# GYD family protein: nanobody design log

The surface covered here belongs to a GYD family protein from an unclassified Candidatus Omnitrophota bacterium. The binder sits across two helical stretches of the target. One runs through E30, T34 and F35 and ends near G36; the other carries E61, S62, A65 and K69, with S58 in the loop just before it. The patch is mixed: F35 and A65 offer nonpolar surface, E30 and E61 are acidic, K69 is basic, and T34 offers both a side chain and a backbone for hydrogen bonds.

The structures and the outcomes on this page are all computed; none of them is a measured affinity.

Target sequence: MAHFVVLASFTDKGIAAIKDTAKRAKSFRELASTFGVKISTIYWTMGRYDVVLTLEASSDESVAALLMKAGSLGNLKSETLRAFSESEISSLVSKL

The starting binder is a nanobody, and its residues are numbered sequentially along the chain. V33 is in CDR1, positions 50 to 58 discussed below are in CDR2, and positions 95 to 100 are in CDR3. "The template" means the best design so far, to which each new set of edits is applied.

Starting binder sequence: EVQLVESGGGLVQAGGSLRLSCVASGITTRNSVRAWYRQPPGNERDWVATIFIGLAFLADSVKGRFTVSRDNAKNTLYLQMNSLEPEDTATYYCWDVDHRIWGQGTLVTVSS

Here is the predicted structure of the unmutated complex.
Amino acid sequence: MAHFVVLASFTDKGIAAIKDTAKRAKSFRELASTFGVKISTIYWTMGRYDVVLTLEASSDESVAALLMKAGSLGNLKSETLRAFSESEISSLVSKL
Amino acid sequence: EVQLVESGGGLVQAGGSLRLSCVASGITTRNSVRAWYRQPPGNERDWVATIFIGLAFLADSVKGRFTVSRDNAKNTLYLQMNSLEPEDTATYYCWDVDHRIWGQGTLVTVSS
């Protein structure tokens, strides 16, 4: 399973309908499961970003498709970081 | 009125093949996210396969054995199941994400 960190900001549409944000997160979890993507955490954040998520998936393509579908709804704009767990980074470093 | 109807389930020997169909009515399916799930006896519903904008995504447990496809002219989603194993025994359901609708399910039984 590959790990991802998604850093998202509300669009004008997304903030205008902010009352729906928790419902939209529930819908996003359902959408993610339909692409075989596990949502590990969701936090609404203060500062540069409005929402930070962590994901697990077996392929980059599944995450890309999920985020394209979710983004097409027009509520969030996001950027994605491919992430590594402590055990994964330890394994990678041991090979240097 | 929107409906999804699965068909093509049945009894098959291990190593065999089946093709499931899910016919949609009352909606257009061109850009919808459509998926197959399965519920083994006594267990929770598990994701199997998804199609979105011509891209197919498959659960690791079925990769290389199953294929998902869509015929937009017939409003039909297919699941081609090859090299079937007893653990593939389940009720298979069609799911449309955009309309949040399940089909009734079709039973697949794989005997050893």

## Step 1: R100->K

R100 sits in CDR3 of the binder and forms a salt bridge with the target's E30. The edit swaps one basic side chain for another.

Predicted binding holds steady versus the template, which stays as it is. In the model, K100 makes only slight contact with E30. Keeping the positive charge opposite an acidic residue probably explains why so little changes, even though the contact looks looser.

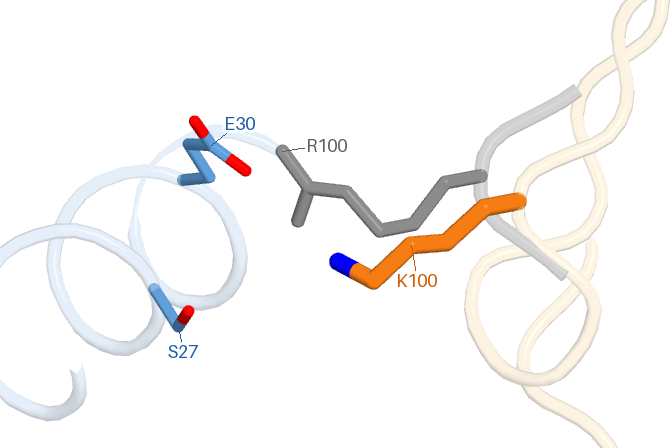
R100->K in close-up, with the old side chain in gray, the new one in orange, and target residues S27 and E30 in blue. Here and below, any dashes link polar atoms that lie close in one sampled model; a bond that most other predictions lack is treated as absent in the text.

## Step 2: V97->I

V97, also in CDR3, rests against T34 of the target. Isoleucine is a slightly larger side chain of the same nonpolar kind.

Due to V97->I, the modelled interaction is undisturbed, and the template is kept. I97 shifts its contacts from T34 to the neighboring E30 and L31. One modest nonpolar side chain replaces another, which likely accounts for the even result.

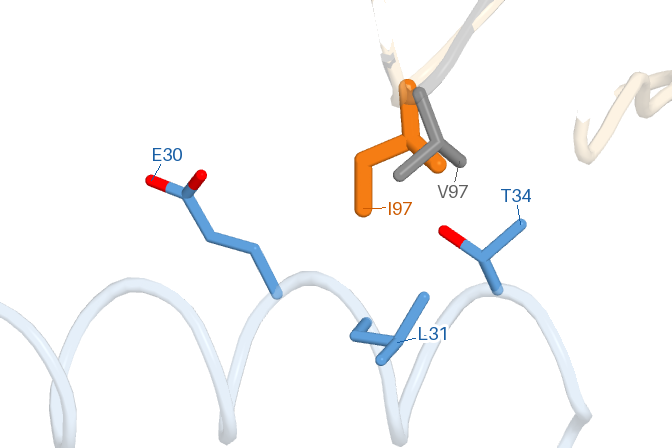
V97->I in close-up, with target residues E30, L31 and T34.

## Step 3: V33->Q, F52->S, W95->Y

Three binder positions change together. V33 in CDR1 and F52 in CDR2 both lie against the target's F35 and K69, while W95 in CDR3 only grazes T34. The edits put polar side chains at 33 and 52 and a smaller aromatic one at 95.

Relative to the template, the three edits together greatly weaken the predicted association with the target, so they are dropped. The model gives no trustworthy placement for the new side chains, so their contacts cannot be read. Losing two nonpolar side chains beside F35 is a plausible cause, but the separate contributions are unknown.

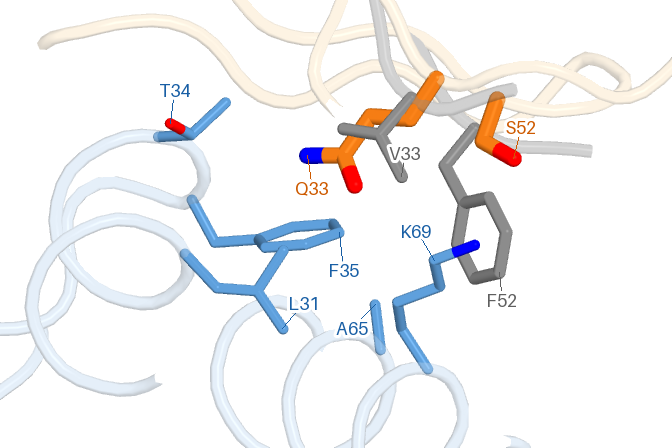
V33->Q and F52->S, laid onto the earlier design's pose, near target residues L31, T34, F35, A65 and K69.

## Step 4: F52->Y, D98->S, R100->D

F52 covers the target's F35 and K69. D98 and R100, both in CDR3, form salt bridges with K69 and E30 respectively. The edits add a hydroxyl at 52, remove the charge at 98 and reverse it at 100.

Evaluated together, the edits hurt predicted binding, by a plain margin rather than a drastic one. The template stays. None of the three new side chains has a dependable position in the model. The charge changes offer a likely reason: S98 cannot pair with K69, and D100 would face the like-charged E30. How much F52->Y matters is not separable here.

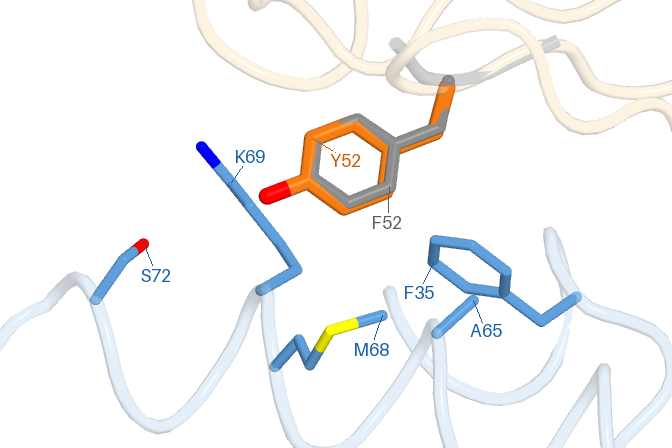
F52->Y in close-up, with target residues F35, A65, M68, K69 and S72.

## Step 5: V33->N

This edit tests the CDR1 position by itself. V33 touches the ring of the target's F35 and the side chain of K69. Asparagine is of similar size but polar.

Predicted binding deteriorates sharply versus the template, which is retained. The model does not settle on a position for N33. Since size barely changes, the likely problem is polarity: an amide replaces a nonpolar side chain next to F35.

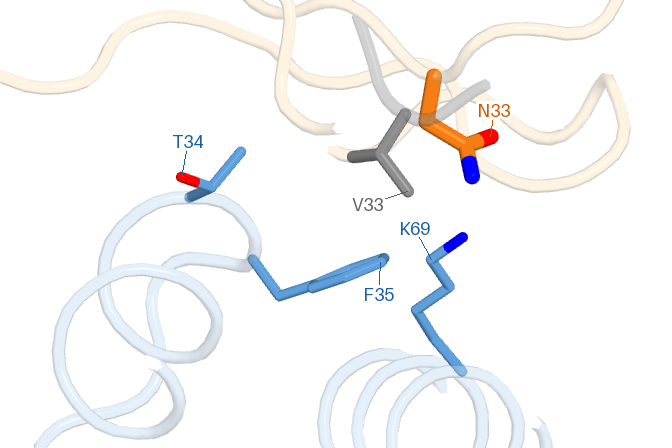
V33->N, laid onto the earlier design's pose, beside target residues T34, F35 and K69.

## Step 6: D98->W

D98 in CDR3 holds a salt bridge with the target's K69. Tryptophan replaces this compact acid with a large, uncharged aromatic side chain.

Due to D98->W, the predicted interaction is badly undermined, and the edit is not carried forward. W98 has no reliable modelled contacts. The loss of the negative charge opposite K69 is the simplest likely explanation, though the added bulk may contribute too.

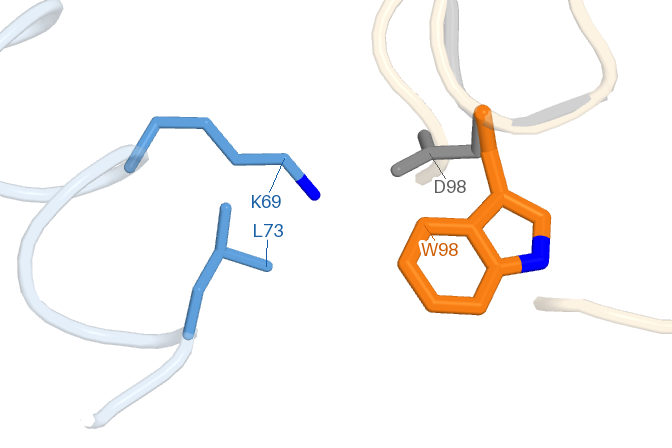
D98->W, laid onto the earlier design's pose, near target residues K69 and L73.

## Step 7: F57->Y

F57 in CDR2 reaches across the two helical stretches, touching F35, E61, S62 and A65 of the target. Tyrosine keeps the ring and adds one hydroxyl.

Relative to the template, F57->Y strongly weakens the predicted association with the target, so the template keeps F57. Where Y57 would sit is unclear from the model. The aromatic ring is retained, so the added polar group is the likely source of trouble, perhaps because it is poorly accommodated among these residues.

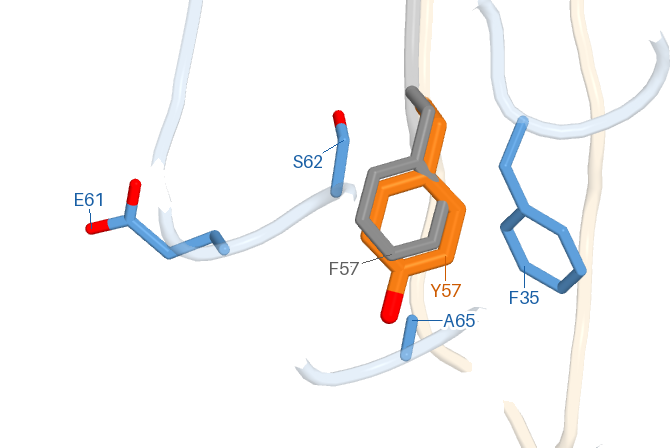
F57->Y in close-up, with target residues F35, E61, S62 and A65.

## Step 8: T50->F, F57->L, R100->P

T50 in CDR2 hydrogen-bonds to the backbone of the target's T34 and also touches T34 and F35. F57 covers F35, E61, S62 and A65, and R100 pairs with E30. The edits bring a large ring to 50, a smaller nonpolar side chain to 57 and an uncharged proline to 100.

Evaluated as a set, they hurt predicted binding badly, and the template is unchanged. The new contacts are unresolved. F50 cannot make the side-chain hydrogen bond of T50, and P100 cannot make the salt bridge of R100; either loss could matter. The result does not single out F57->L.

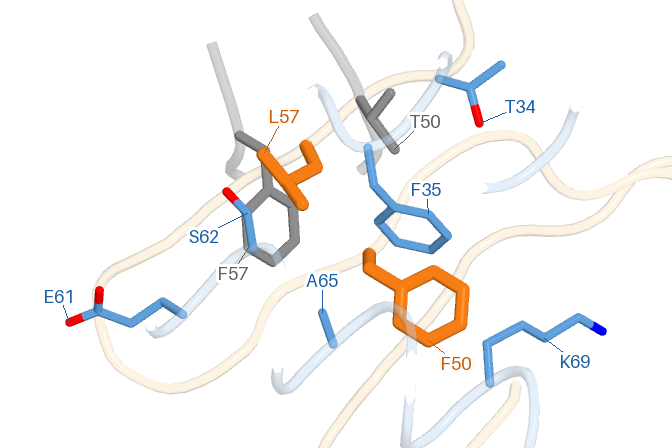
T50->F and F57->L in close-up, with target residues T34, F35, E61, S62, A65 and K69.

## Step 9: T50->H, F52->D, D98->E

T50 again starts with its hydrogen bond to the backbone of T34, F52 with its contacts to F35 and K69, and D98 with its salt bridge to K69. The edits introduce a larger polar ring at 50, an acid at 52 and a longer acid at 98.

Predicted binding deteriorates by a wide margin versus the template, which remains in place. The model offers no firm contacts for H50, D52 or E98. Replacing the nonpolar F52 with a charged side chain beside F35 is a likely cost. E98 keeps the negative charge, but its own effect is hidden within the set.

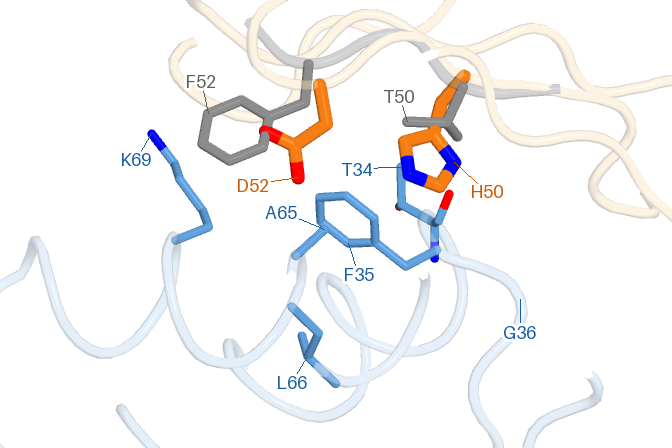
T50->H and F52->D, laid onto the earlier design's pose, near target residues T34, F35, G36, A65, L66 and K69.

## Step 10: T50->L, F57->M, V97->N

T50 contributes its hydrogen bond to T34's backbone, F57 its broad contact with F35, E61, S62 and A65, and V97 its contact with T34. The edits make 50 nonpolar, swap the ring at 57 for a flexible chain and make 97 polar.

Due to these edits together, the predicted interaction is severely undermined; the template stands. No new contact can be assigned with confidence. L50 cannot replace the side-chain hydrogen bond of T50, which may be part of the cost, but the set leaves each edit's share open.

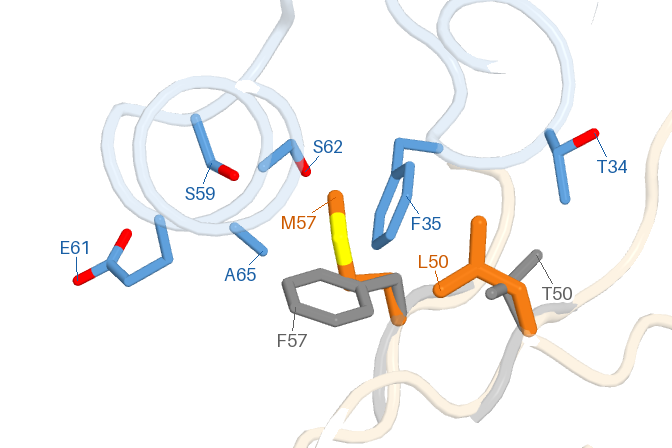
T50->L and F57->M, laid onto the earlier design's pose, near target residues T34, F35, S59, E61, S62 and A65.

## Step 11: F52->W, I53->Y, R100->K

F52 lies on the target's F35 and K69, I53 has no steady contact with the target, and R100 pairs with E30. Here 52 gains a larger aromatic side chain, 53 changes to tyrosine, and the lysine from Step 1 returns at 100.

Relative to the template, these edits together strengthen the predicted association with the target, and the edited design becomes the new template. W52 now covers F35, A65, M68 and K69. K100 keeps the salt bridge with E30 and adds a hydrogen bond to S27, while the unchanged W95 gains a hydrogen bond and close contact with T34. Y53 still has no steady contact. The wider nonpolar surface of W52 is a likely contributor, but no single edit is isolated.

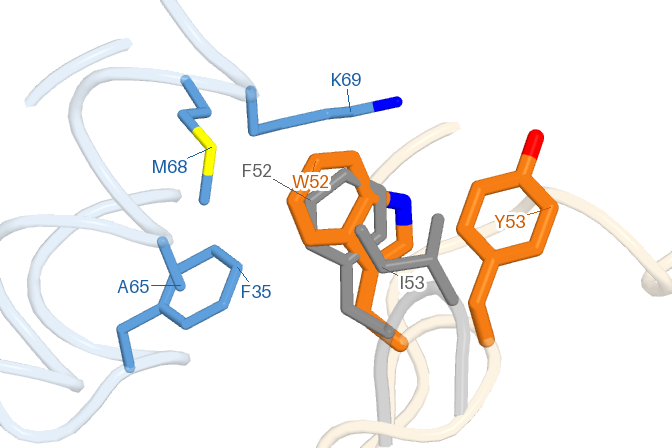
F52->W and I53->Y in close-up, with target residues F35, A65, M68 and K69.

## Step 12: V33->W

In the current template, the binder's V33 touches T34, F35 and K69 of the target. Tryptophan is nonpolar like valine, but far larger.

Evaluated on its own, V33->W hurts predicted binding severely, so V33 stays in the template. W33 has no settled position in the model. Size is the likely obstacle. Read beside V33->N, this suggests that the position needs a side chain that is both compact and nonpolar.

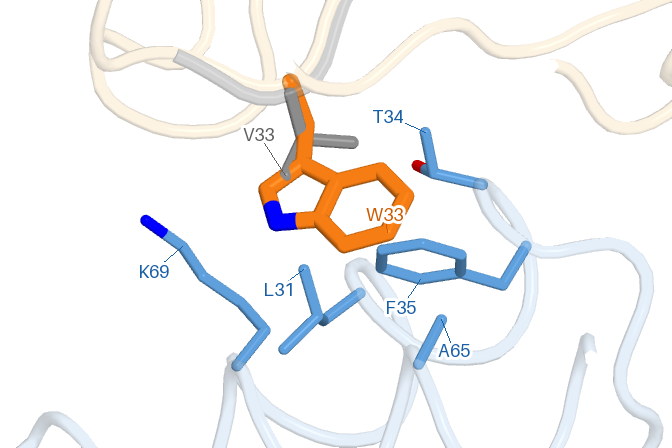
V33->W, laid onto the earlier design's pose, near target residues L31, T34, F35, A65 and K69.

## Step 13: V97->A

V97 now rests on the target's L31. Alanine trims this CDR3 side chain to a single methyl group.

Predicted binding improves over the template, and A97 is carried forward. The new side chain has only light contact with L31 and T34. The contacts do not explain the gain, since A97 touches the target less than V97 did; a small side chain may simply fit this spot more easily.

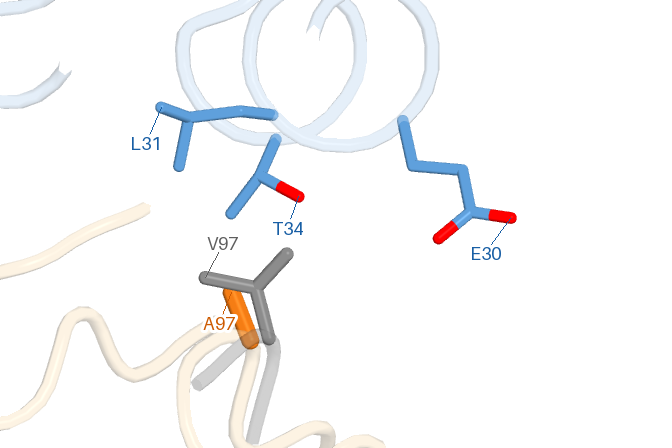
V97->A in close-up, with target residues E30, L31 and T34.

## Step 14: L55->D, A97->D, D98->E

L55 in CDR2 lightly touches the target's A65, A97 lightly touches L31 and T34, and D98 holds its salt bridge with K69. The edits place new acids at 55 and 97 and lengthen the existing one at 98.

Due to the three edits, the predicted interaction is heavily undermined, and the template is kept. The model leaves all three new side chains without dependable contacts. Extra negative charge near the target's acidic E30 and E61 is a possible reason, but the set does not show which edit is responsible.

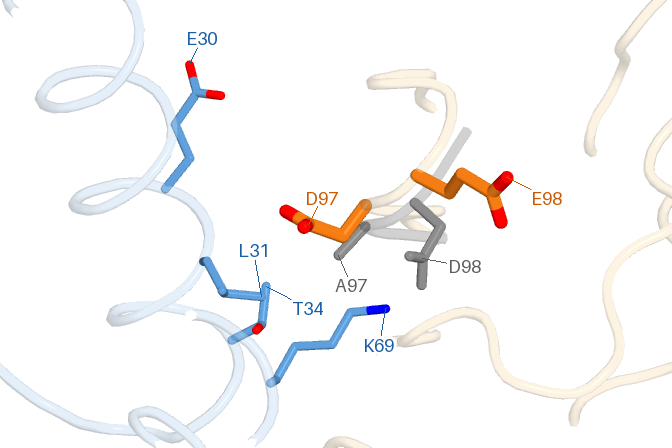
A97->D and D98->E in close-up, with target residues E30, L31, T34 and K69.

## Step 15: A56->T, F57->L, L58->Y

All three positions are in CDR2. F57 covers the target's F35, E61, S62 and A65, while A56 and L58 have no steady contact with it. The edits put a smaller nonpolar side chain at 57 and more polar ones on either side.

Relative to the template, the trio strengthens the predicted association with the target, and all three edits are carried forward. L57 keeps F35, E61 and S62 but gives up A65. The binder's L55 gains contact with E61, while Y37 loses its hydrogen bond to T34, T50 its contact with F35, and W52 its contact with A65. T56 and Y58 remain without steady contacts. This mixed exchange does not clearly explain the gain, and no one edit can claim it.

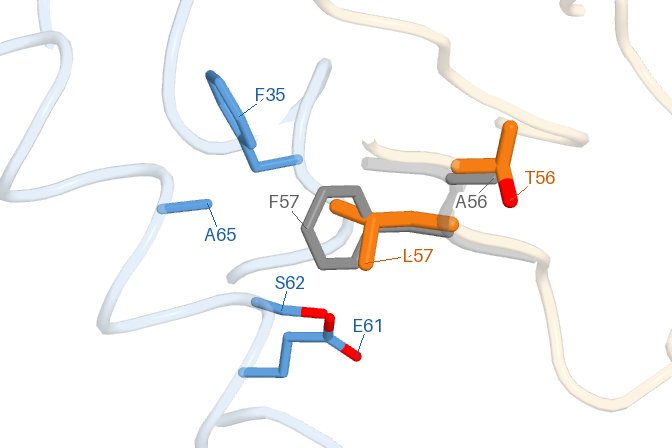
A56->T and F57->L in close-up, with target residues F35, E61, S62 and A65.

## Step 16: V33->L, W52->R, L57->A

V33 touches the target's T34, F35 and K69; W52 covers F35, M68 and K69; L57 reaches F35, E61 and S62. The edits enlarge 33 slightly, place a positive charge at 52 and cut 57 down to a methyl group.

Evaluated together, they hurt predicted binding badly, and the template is retained. The new side chains have no reliable modelled positions. R52 would bring a like charge toward K69 and lose the aromatic cover on F35, a likely cost, though the set cannot apportion the damage.

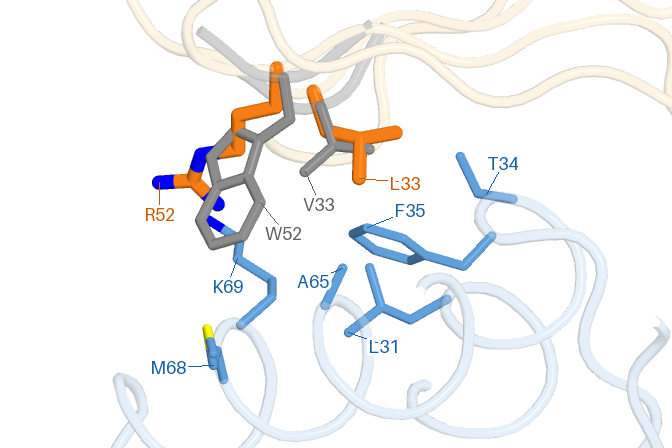
V33->L and W52->R, laid onto the earlier design's pose, near target residues L31, T34, F35, A65, M68 and K69.

## The overall best design

The best design is the one from Step 15, predicted to bind far better than the starting binder. It combines W52, Y53, T56, L57, Y58, A97 and K100.

Final binder sequence: EVQLVESGGGLVQAGGSLRLSCVASGITTRNSVRAWYRQPPGNERDWVATIWYGLTLYADSVKGRFTVSRDNAKNTLYLQMNSLEPEDTATYYCWDADHKIWGQGTLVTVSS

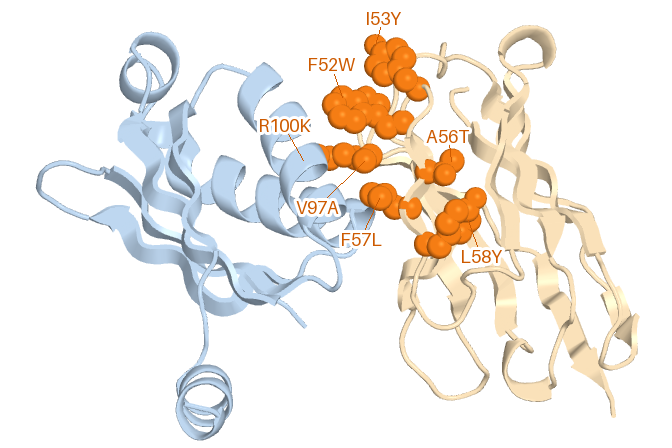
The whole final complex, with the target in pale blue, the binder in pale orange, and the side chains that differ from the start as orange spheres.

## What this target wants from a binder

The predictions favor a nonpolar center over the target's F35, framed by matched charges. At 33, they favor valine: polar N and bulky W each fail alone, while Q and L fail only within sets. At 52, a broad aromatic side chain looks best. W appears in the improved designs, while S, D, Y and R all occur in sets that lose, so their individual costs are uncertain.

At 57, a nonpolar side chain of some size is favored. F and L both appear in successful templates, Y is costly alone, and M and A fail only in company. At 50, keeping threonine is the cautious choice, because its side chain bonds to T34's backbone and every set replacing it does worse. Framework residues Y37 and W47 also bond to T34's backbone in the final model, but neither is tested by an edit.

At the charged edges, the predictions favor an acid at 98 facing K69 and a base at 100 facing E30. D98 is the safe acid, since E98 appears only in losing sets. K and R are about equal at 100 in the starting design, whereas D and P occur only in losing sets. At 97, small and nonpolar is favored: I changes little, A helps, and N and D appear only in sets that fail.

The main things to avoid are polar groups against F35, excess bulk at 33, and charges that repel E30 or K69.